# Reshaping a minibinder against a polyketide cyclase/dehydrase

The starting design was a helical minibinder of 78 residues, set against a polyketide cyclase/dehydrase from Actinomycetota, or possibly one domain of it.

Target: MTERIEVQRTIAAAAPDVFAVLCDPQGHVAIDSSGMLQSAEGDPVGGVGDQFVVHMDREALNDFPEFGKYDVTVDITEFERDRLIAWTVLGKIQPPIGHVYGYRLEPTEDGSATVVTSFYDWSNIDPKWREAGIFPILSEGALRATLGILDRTVRRGYPRG

Starting binder: SRRRRFKRGLRRLIERLADDEAFERAIRAARRFLRNFDDDSSYDSVLFFLFALLERAPNDEIFDAVARFWREHKDDLE

Predicted complex (target, then binder):
Amino acid sequence: MTERIEVQRTIAAAAPDVFAVLCDPQGHVAIDSSGMLQSAEGDPVGGVGDQFVVHMDREALNDFPEFGKYDVTVDITEFERDRLIAWTVLGKIQPPIGHVYGYRLEPTEDGSATVVTSFYDWSNIDPKWREAGIFPILSEGALRATLGILDRTVRRGYPRG
Amino acid sequence: SRRRRFKRGLRRLIERLADDEAFERAIRAARRFLRNFDDDSSYDSVLFFLFALLERAPNDEIFDAVARFWREHKDDLE
Repeated sequence: MTERIEVQRTIAAAAPDVFAVLCDPQGHVAIDSSGMLQSAEGDPVGGVGDQFVVHMDREALNDFPEFGKYDVTVDITEFERDRLIAWTVLGKIQPPIGHVYGYRLEPTEDGSATVVTSFYDWSNIDPKWREAGIFPILSEGALRATLGILDRTVRRGYPRG
Repeated sequence: SRRRRFKRGLRRLIERLADDEAFERAIRAARRFLRNFDDDSSYDSVLFFLFALLERAPNDEIFDAVARFWREHKDDLE
């Protein structure tokens, strides 16, 4: 039984250029398809254990405005320069869920483009969360939307603050 | 009906949350969700709400109440 969703897109940019967006906290805000990520704080990540904070806003999203603004921490759990970045999200939820988001990059033979795989993996979530039976909480469509924005963002740039 | 049973279960969950002052924002969100719950409300909209609730107002008691509710009622909408 596979508890993982993957979508792919070939982006007309070199792998280092795509990867740089994914290492930048502001890059994650720029490509977010949900509208919940309003800003971020932190230095570009360079390895496992690096963290940055994203600022979420359900009031602006207007789905559950009563929940207001809150922060979550992105904690990098897999990292291979220009090839793989993956993370889990830490917040007030206890125990931590342990679901994993990430990107795998495979440059084309001439290096002018990159096959980018976006993935969401809940195969190793905490048993308490598994027993609740509410996963996955993310759709293939959501991953595909973010990938499309990443493509545009790499090619056209993004606001930095 | 199963949808009425589900709605009664959801109301009871919200009332249990209301006994805990620490979750005032969660209670307001939940009451608004219940007011808007209608015949067009989907399985996915309930899941999205429950996860948002747990994300913002986690503790073991609330988690157990939500998990018990979901196990008991998830099939009531099918």

The binder's second helix lay along the target's Asp63 to Phe67. Its third ran from that patch to the target's Trp129, Ile134 and Ile137, and its fourth met the target's Lys128, Ala132 and Ile134. Every structure and outcome here came from computation, not from an experiment.

## Around the rim of the interface

In silico, the L53A candidate's affinity declined relative to the starting design, the current lead. The binder's Leu53 had only grazed the target's Phe67, and the alanine version could not be placed reliably. So light a contact hardly explained the drop; perhaps the leucine supported the binder's own fold.

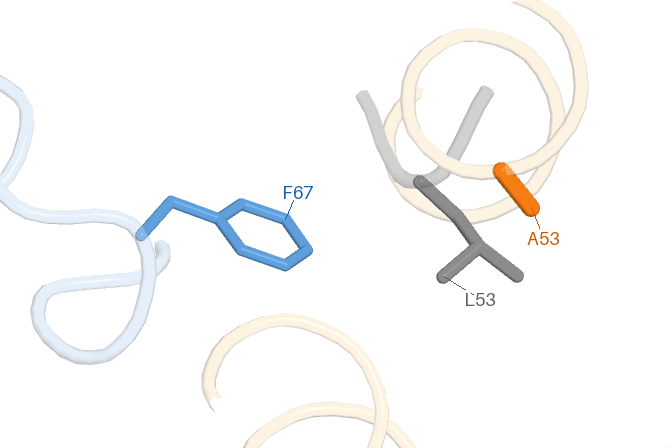
L53A beside the target's Phe67, overlaid on the earlier pose, with the old side chain gray, the new one orange and target residues blue. Dashes in these pictures mark polar contacts in a single prediction; the text follows the consensus of the predictions, so the two can differ.

With E55G+F63N in place, the target was predicted to be engaged less well. The binder's Glu55 had hydrogen-bonded to the target's Tyr70, and its Phe63 had rested on the target's Lys128, Trp129 and Ala132. No dependable pose emerged. Glycine can loosen a helix and asparagine offers little nonpolar surface, so either could have been responsible.

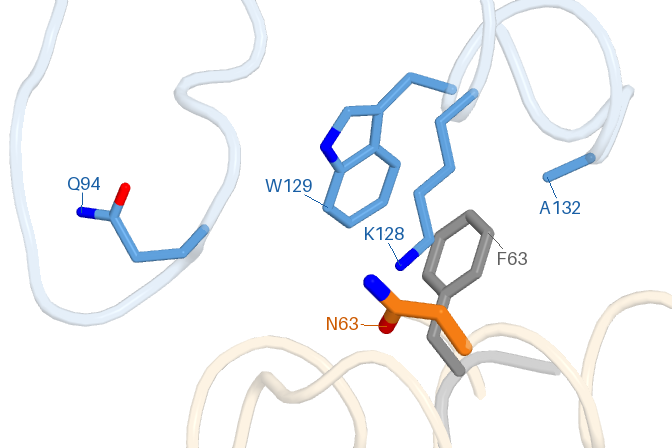
F63N overlaid on the earlier pose, near the target's Gln94, Lys128, Trp129 and Ala132.

The takeaway for F49Y+W70L was that modelled binding deteriorated. The binder's Phe49 had leaned on the target's Phe64, and its Trp70 on the target's Ile134. The candidate's placement was uncertain, and the added hydroxyl could not be judged apart from the lost indole ring.

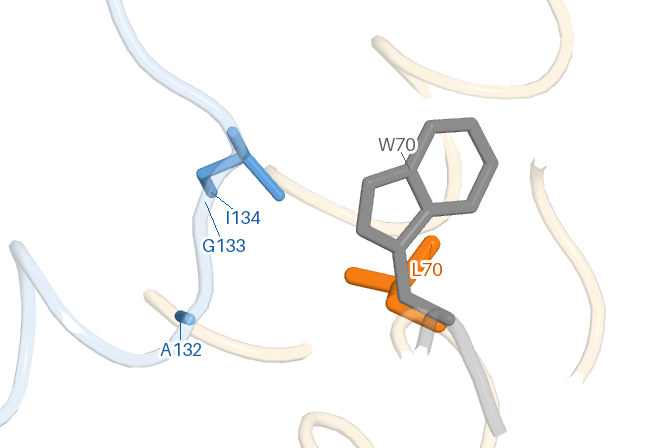
W70L overlaid on the earlier pose, near the target's Ala132, Gly133 and Ile134.

R32K+F33Y came next, and the computed outcome was essentially no change. The binder's Lys32 lost arginine's salt bridge to the target's Glu66 and hydrogen bond to the target's Asp63 backbone, while Tyr33 still met the target's Phe64. A new hydrogen bond from the binder's Arg25 to the target's Glu66 backbone may have compensated. The lead was kept.

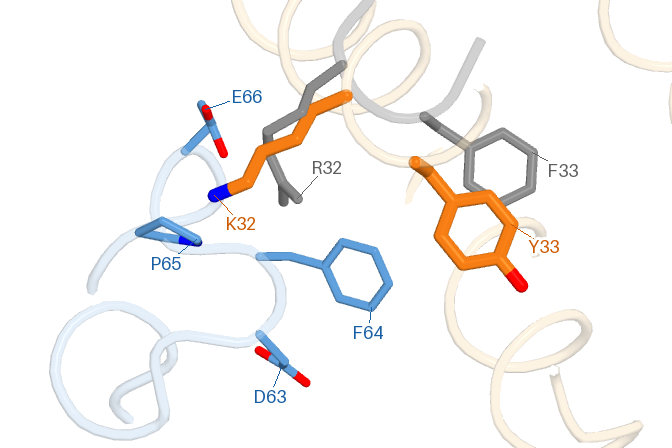
R32K+F33Y alongside the target's Asp63, Phe64, Pro65 and Glu66.

P58M+D60F appeared unfavorable to predicted binding. The binder's Pro58 sat in a loop without steady target contact, whereas its Asp60 had formed a salt bridge with the target's Lys128, which phenylalanine cannot do. With no trustworthy pose, lost charge pairing and an altered loop both remained plausible causes.

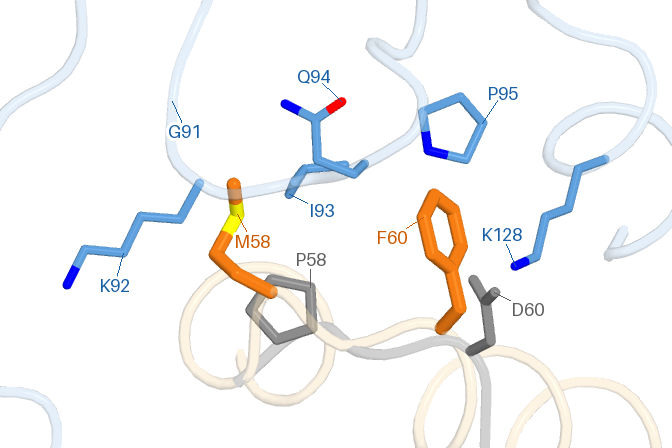
P58M+D60F overlaid on the earlier pose, near the target's Gly91 to Pro95 and Lys128.

Due to F63E, the modelled interaction was undermined, and the binder found no convincing placement. Glutamate might have paired with the target's Lys128, but it replaced a ring that had covered that lysine and the target's Trp129 and Ala132. This spot seemed to value nonpolar packing above charge.

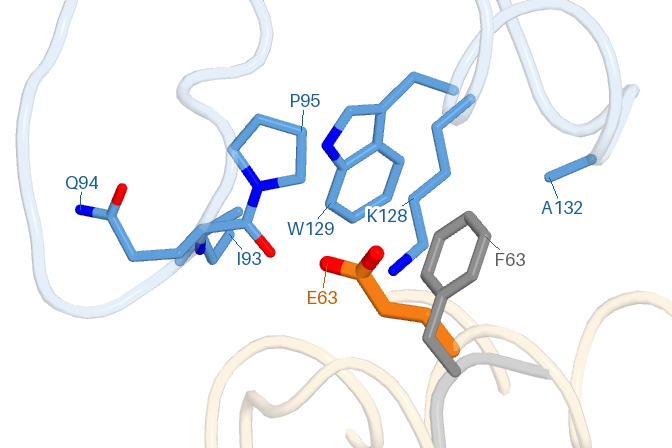
F63E overlaid on the earlier pose, near the target's Ile93 to Pro95, Lys128, Trp129 and Ala132.

## The third helix and the target's Trp129

In silico, the L47R+E55L candidate's affinity improved greatly over the current lead. The binder's Arg47 still lay against the target's Ile134, as leucine had, and added hydrogen bonds to the backbone of Ile134 and Pro136. The binder's Leu55 gave up glutamate's bond to the target's Tyr70 and nestled against the target's Ile93 and Trp129.

Nearby, the binder's Phe48, Phe49 and Phe51 gained contact with the target's Ile137, Phe67 and Phe135, respectively. Arginine suits exposed backbone carbonyls and leucine suits a greasy patch, but neither change was tested alone. Both were carried forward in the new lead.

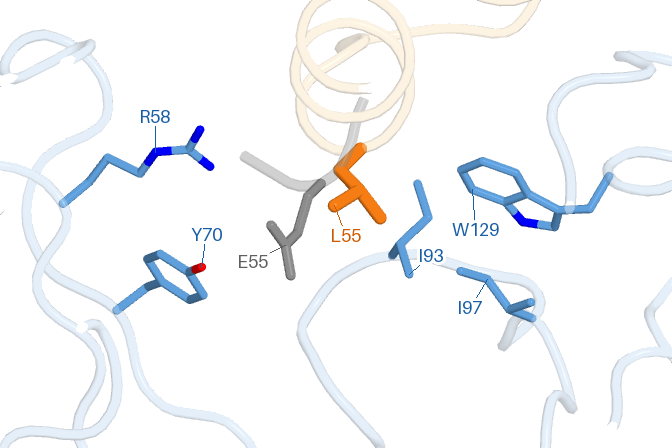
E55L among the target's Arg58, Tyr70, Ile93, Ile97 and Trp129.

With R28K+L54K in place, predicted engagement was far worse, and no pose was reliable. The binder's Arg28 had merely brushed the target's Glu66, while its Leu54 had pressed against the target's Trp129 and Ile134. A charge on that nonpolar surface was the likelier culprit, though the pairing left this open.

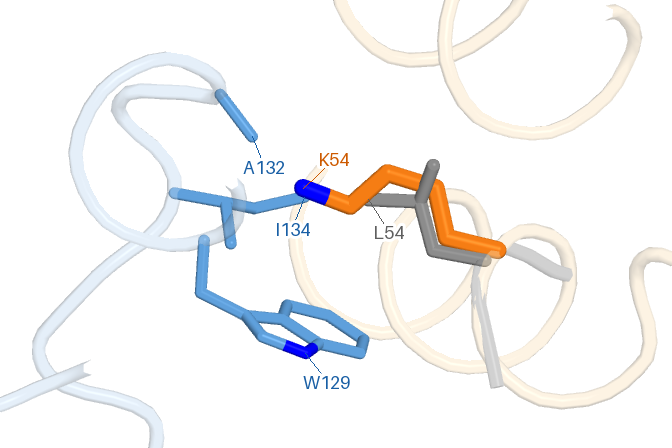
L54K overlaid on the earlier pose, near the target's Trp129, Ala132 and Ile134.

For L54S, the takeaway was that computed binding deteriorated. Serine still touched the target's Trp129 but no longer reached its Ile134. A small polar side chain probably covered the indole ring poorly.

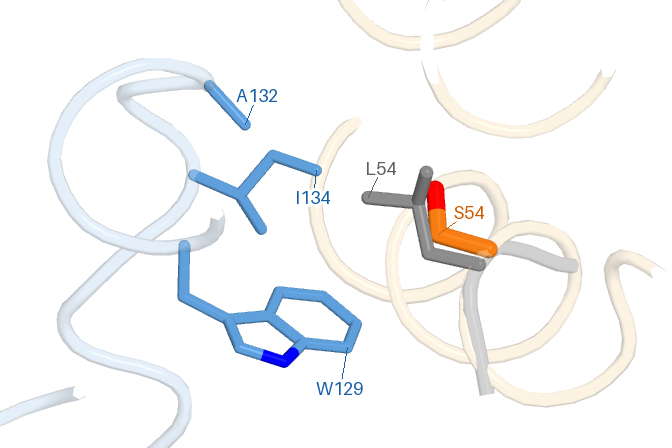
L54S facing the target's Trp129, Ala132 and Ile134.

The same position then received L54M, and the predicted outcome was an improvement. Methionine also kept the target's Trp129 and lost its Ile134, so contacts alone did not explain the contrast with serine. A long, flexible, nonpolar chain may have fitted the ring better. Although the binder's Arg56 now sat close to the target's like-charged Arg58, this candidate became the current lead.

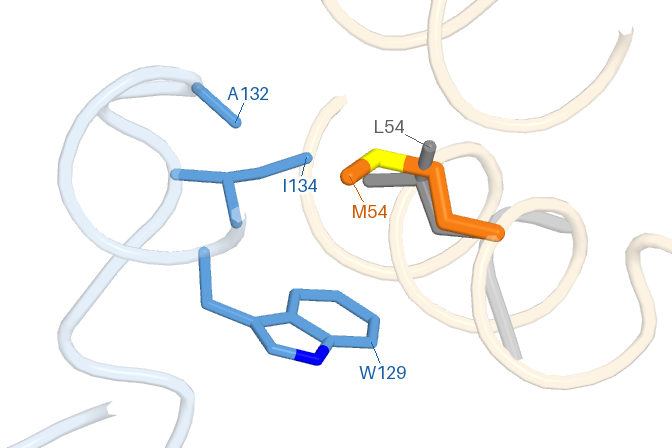
L54M facing the target's Trp129, Ala132 and Ile134.

## Facing the target's Phe67 and Arg58

A52N seemed inconsequential for modelled binding and was not adopted. Asparagine rested on the target's Phe67, as alanine had. Other contacts shuffled: the binder's Arg47 lost its hydrogen bond to the target's Ile134 but leaned on Pro136, and the binder's Phe48 moved from the target's Ile137 to its Arg58.

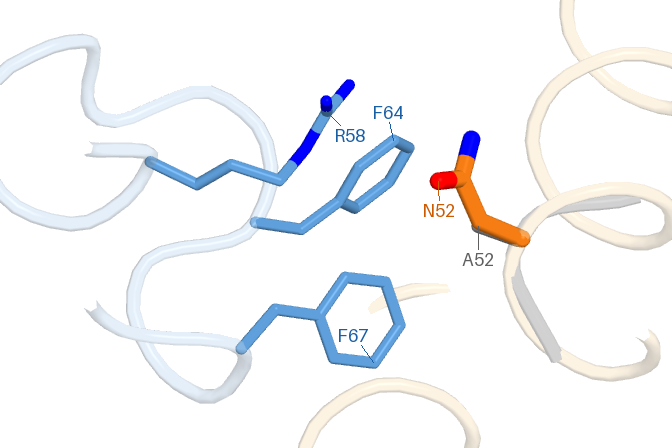
A52N near the target's Arg58, Phe64 and Phe67.

Due to R56L, the predicted interaction was weakened. Leucine at binder position 56 kept contact with the target's Phe67 and removed the positive charge beside the target's Arg58. That might have been expected to help, and the contacts gave no clear reason for the decline.

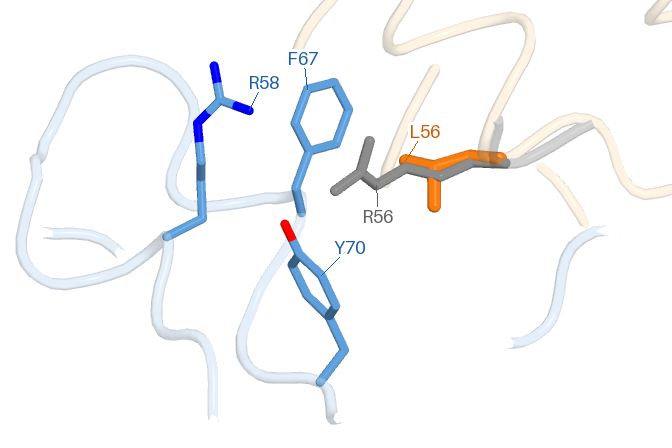
R56L near the target's Arg58, Phe67 and Tyr70.

In silico, the A52N+E72R candidate's affinity was on par with the current lead, which stayed. The binder's Asn52 again met the target's Phe67, and neither glutamate nor arginine at 72 held a steady target contact. The binder's Arg71 gained a hydrogen bond to the target's Glu131 backbone without evident net benefit.

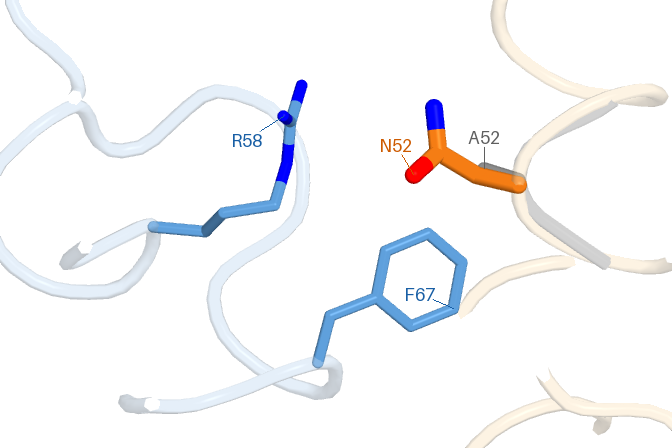
A52N near the target's Arg58 and Phe67.

With A52N+R56L in place, the target was predicted to be engaged about as well as by the lead. The binder's Asn52 now hydrogen-bonded to the target's Arg58, and both new side chains touched the target's Phe64 as well as Phe67. Asparagine apparently offset the cost of R56L, perhaps through that bond, but the pair was not kept.

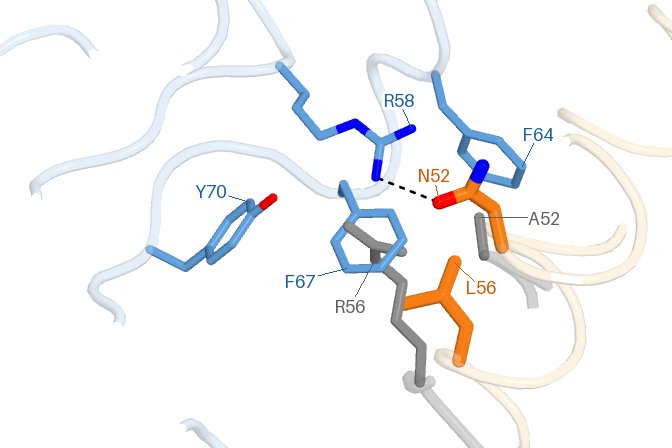
A52N+R56L among the target's Arg58, Phe64, Phe67 and Tyr70.

## Across both hydrophobic patches

The takeaway for R25L+F63L was that predicted binding deteriorated sharply. The binder's Leu25 could not make arginine's hydrogen bond to the target's Glu66 backbone. Its Leu63 still met the target's Lys128 and Trp129, though with a smaller side chain. Either loss could have mattered.

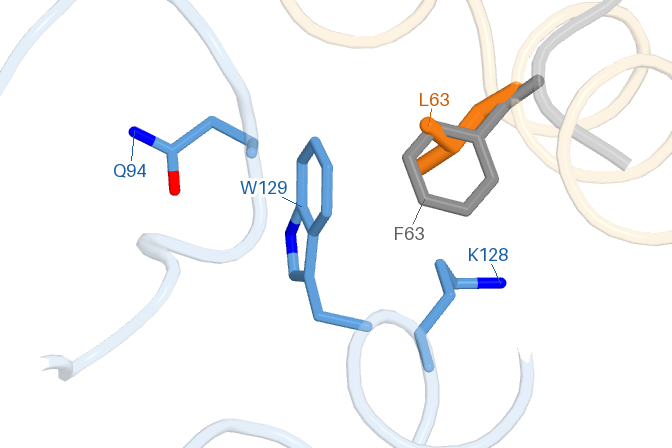
F63L near the target's Gln94, Lys128 and Trp129.

The binder then received F33E+R56I, and the computed outcome was a decline. Its Glu33 stayed against the target's Phe64, placing a charge where ring had met ring. Its Ile56 kept the target's Phe67, as leucine had. Since R56L alone had also lowered the prediction, glutamate was not necessarily to blame.

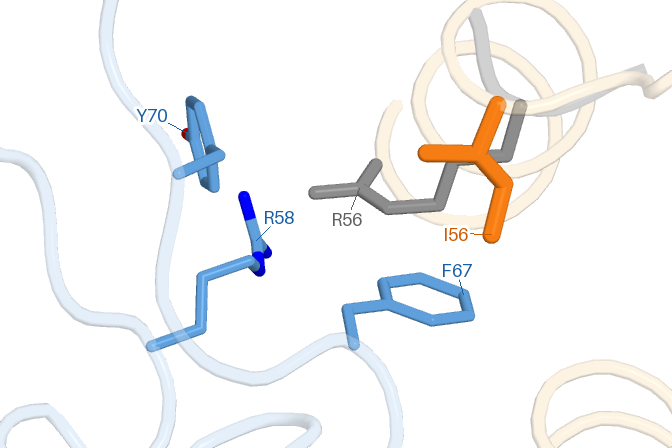
R56I near the target's Arg58, Phe67 and Tyr70.

A29I+F51L appeared strongly unfavorable to modelled binding, leaving the pose unresolved. The binder's Ala29 had fitted against the target's Glu66 and Phe67, and its Phe51 had nested among the target's Ile97, Trp129, Ile134, Phe135 and Ile137. Isoleucine may have crowded the first site, or leucine underfilled the second.

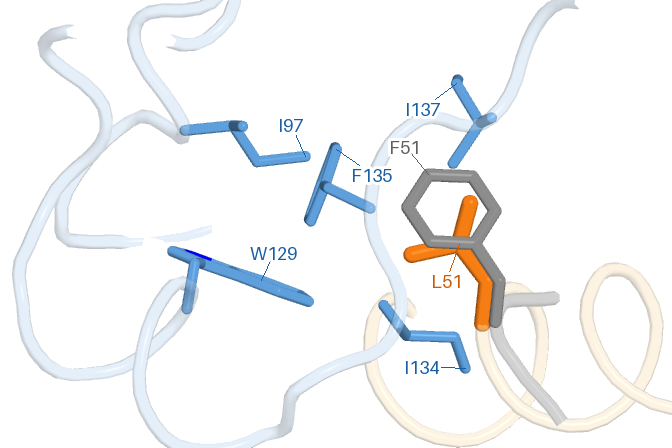
F51L among the target's Ile97, Trp129, Ile134, Phe135 and Ile137.

Due to L53F+M54Q, the predicted interaction was severely undermined. The binder's Phe53 only skimmed the target's Phe67, where leucine had by now been packing. Its Gln54 still reached the target's Trp129, but with a polar amide. That echoed the serine result, although the bulkier ring at 53 could have contributed.

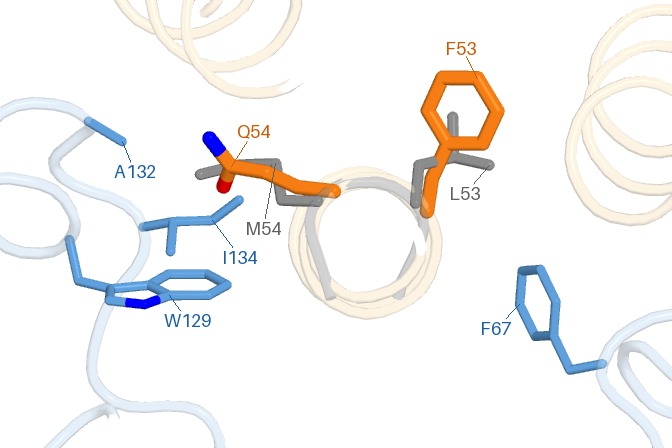
L53F+M54Q near the target's Phe67, Trp129, Ala132 and Ile134.

## What this target wants

The best design carried L47R+L54M+E55L. Its predicted binding was far better than the starting design's, and its interface was modelled with confidence.

Final binder: SRRRRFKRGLRRLIERLADDEAFERAIRAARRFLRNFDDDSSYDSVRFFLFALMLRAPNDEIFDAVARFWREHKDDLE

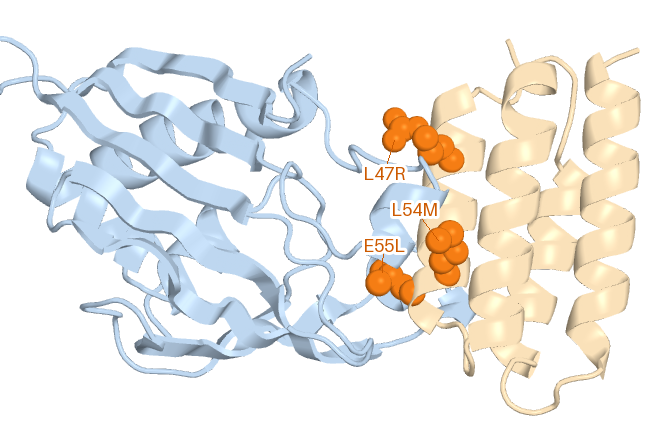
The final complex, with the target pale blue, the binder pale orange and the changed side chains as orange spheres.

The predictions favored a nonpolar face on the binder's third helix: Phe51 in the target's hydrophobic cluster, Met54 and Leu55 against its Trp129, and Phe49 and Leu53 against its Phe67. The binder's Phe63 extended that cover across the target's Lys128 and Trp129. Around this core, the favored design used the binder's Arg47 and Arg25 to reach target backbone, and its Asp60 and Asp64 to pair with the target's Lys128. Support for several of these residues came only from contacts or paired changes.

Binder position 52 tolerated asparagine, and positions 32 and 33 accepted conservative changes together. The predictions argued against a small polar residue at 54, and less directly against any polar one there. They also disfavored glutamate at 63, trimming Leu53, and swapping Arg56 for leucine on its own, even with a like charge nearby.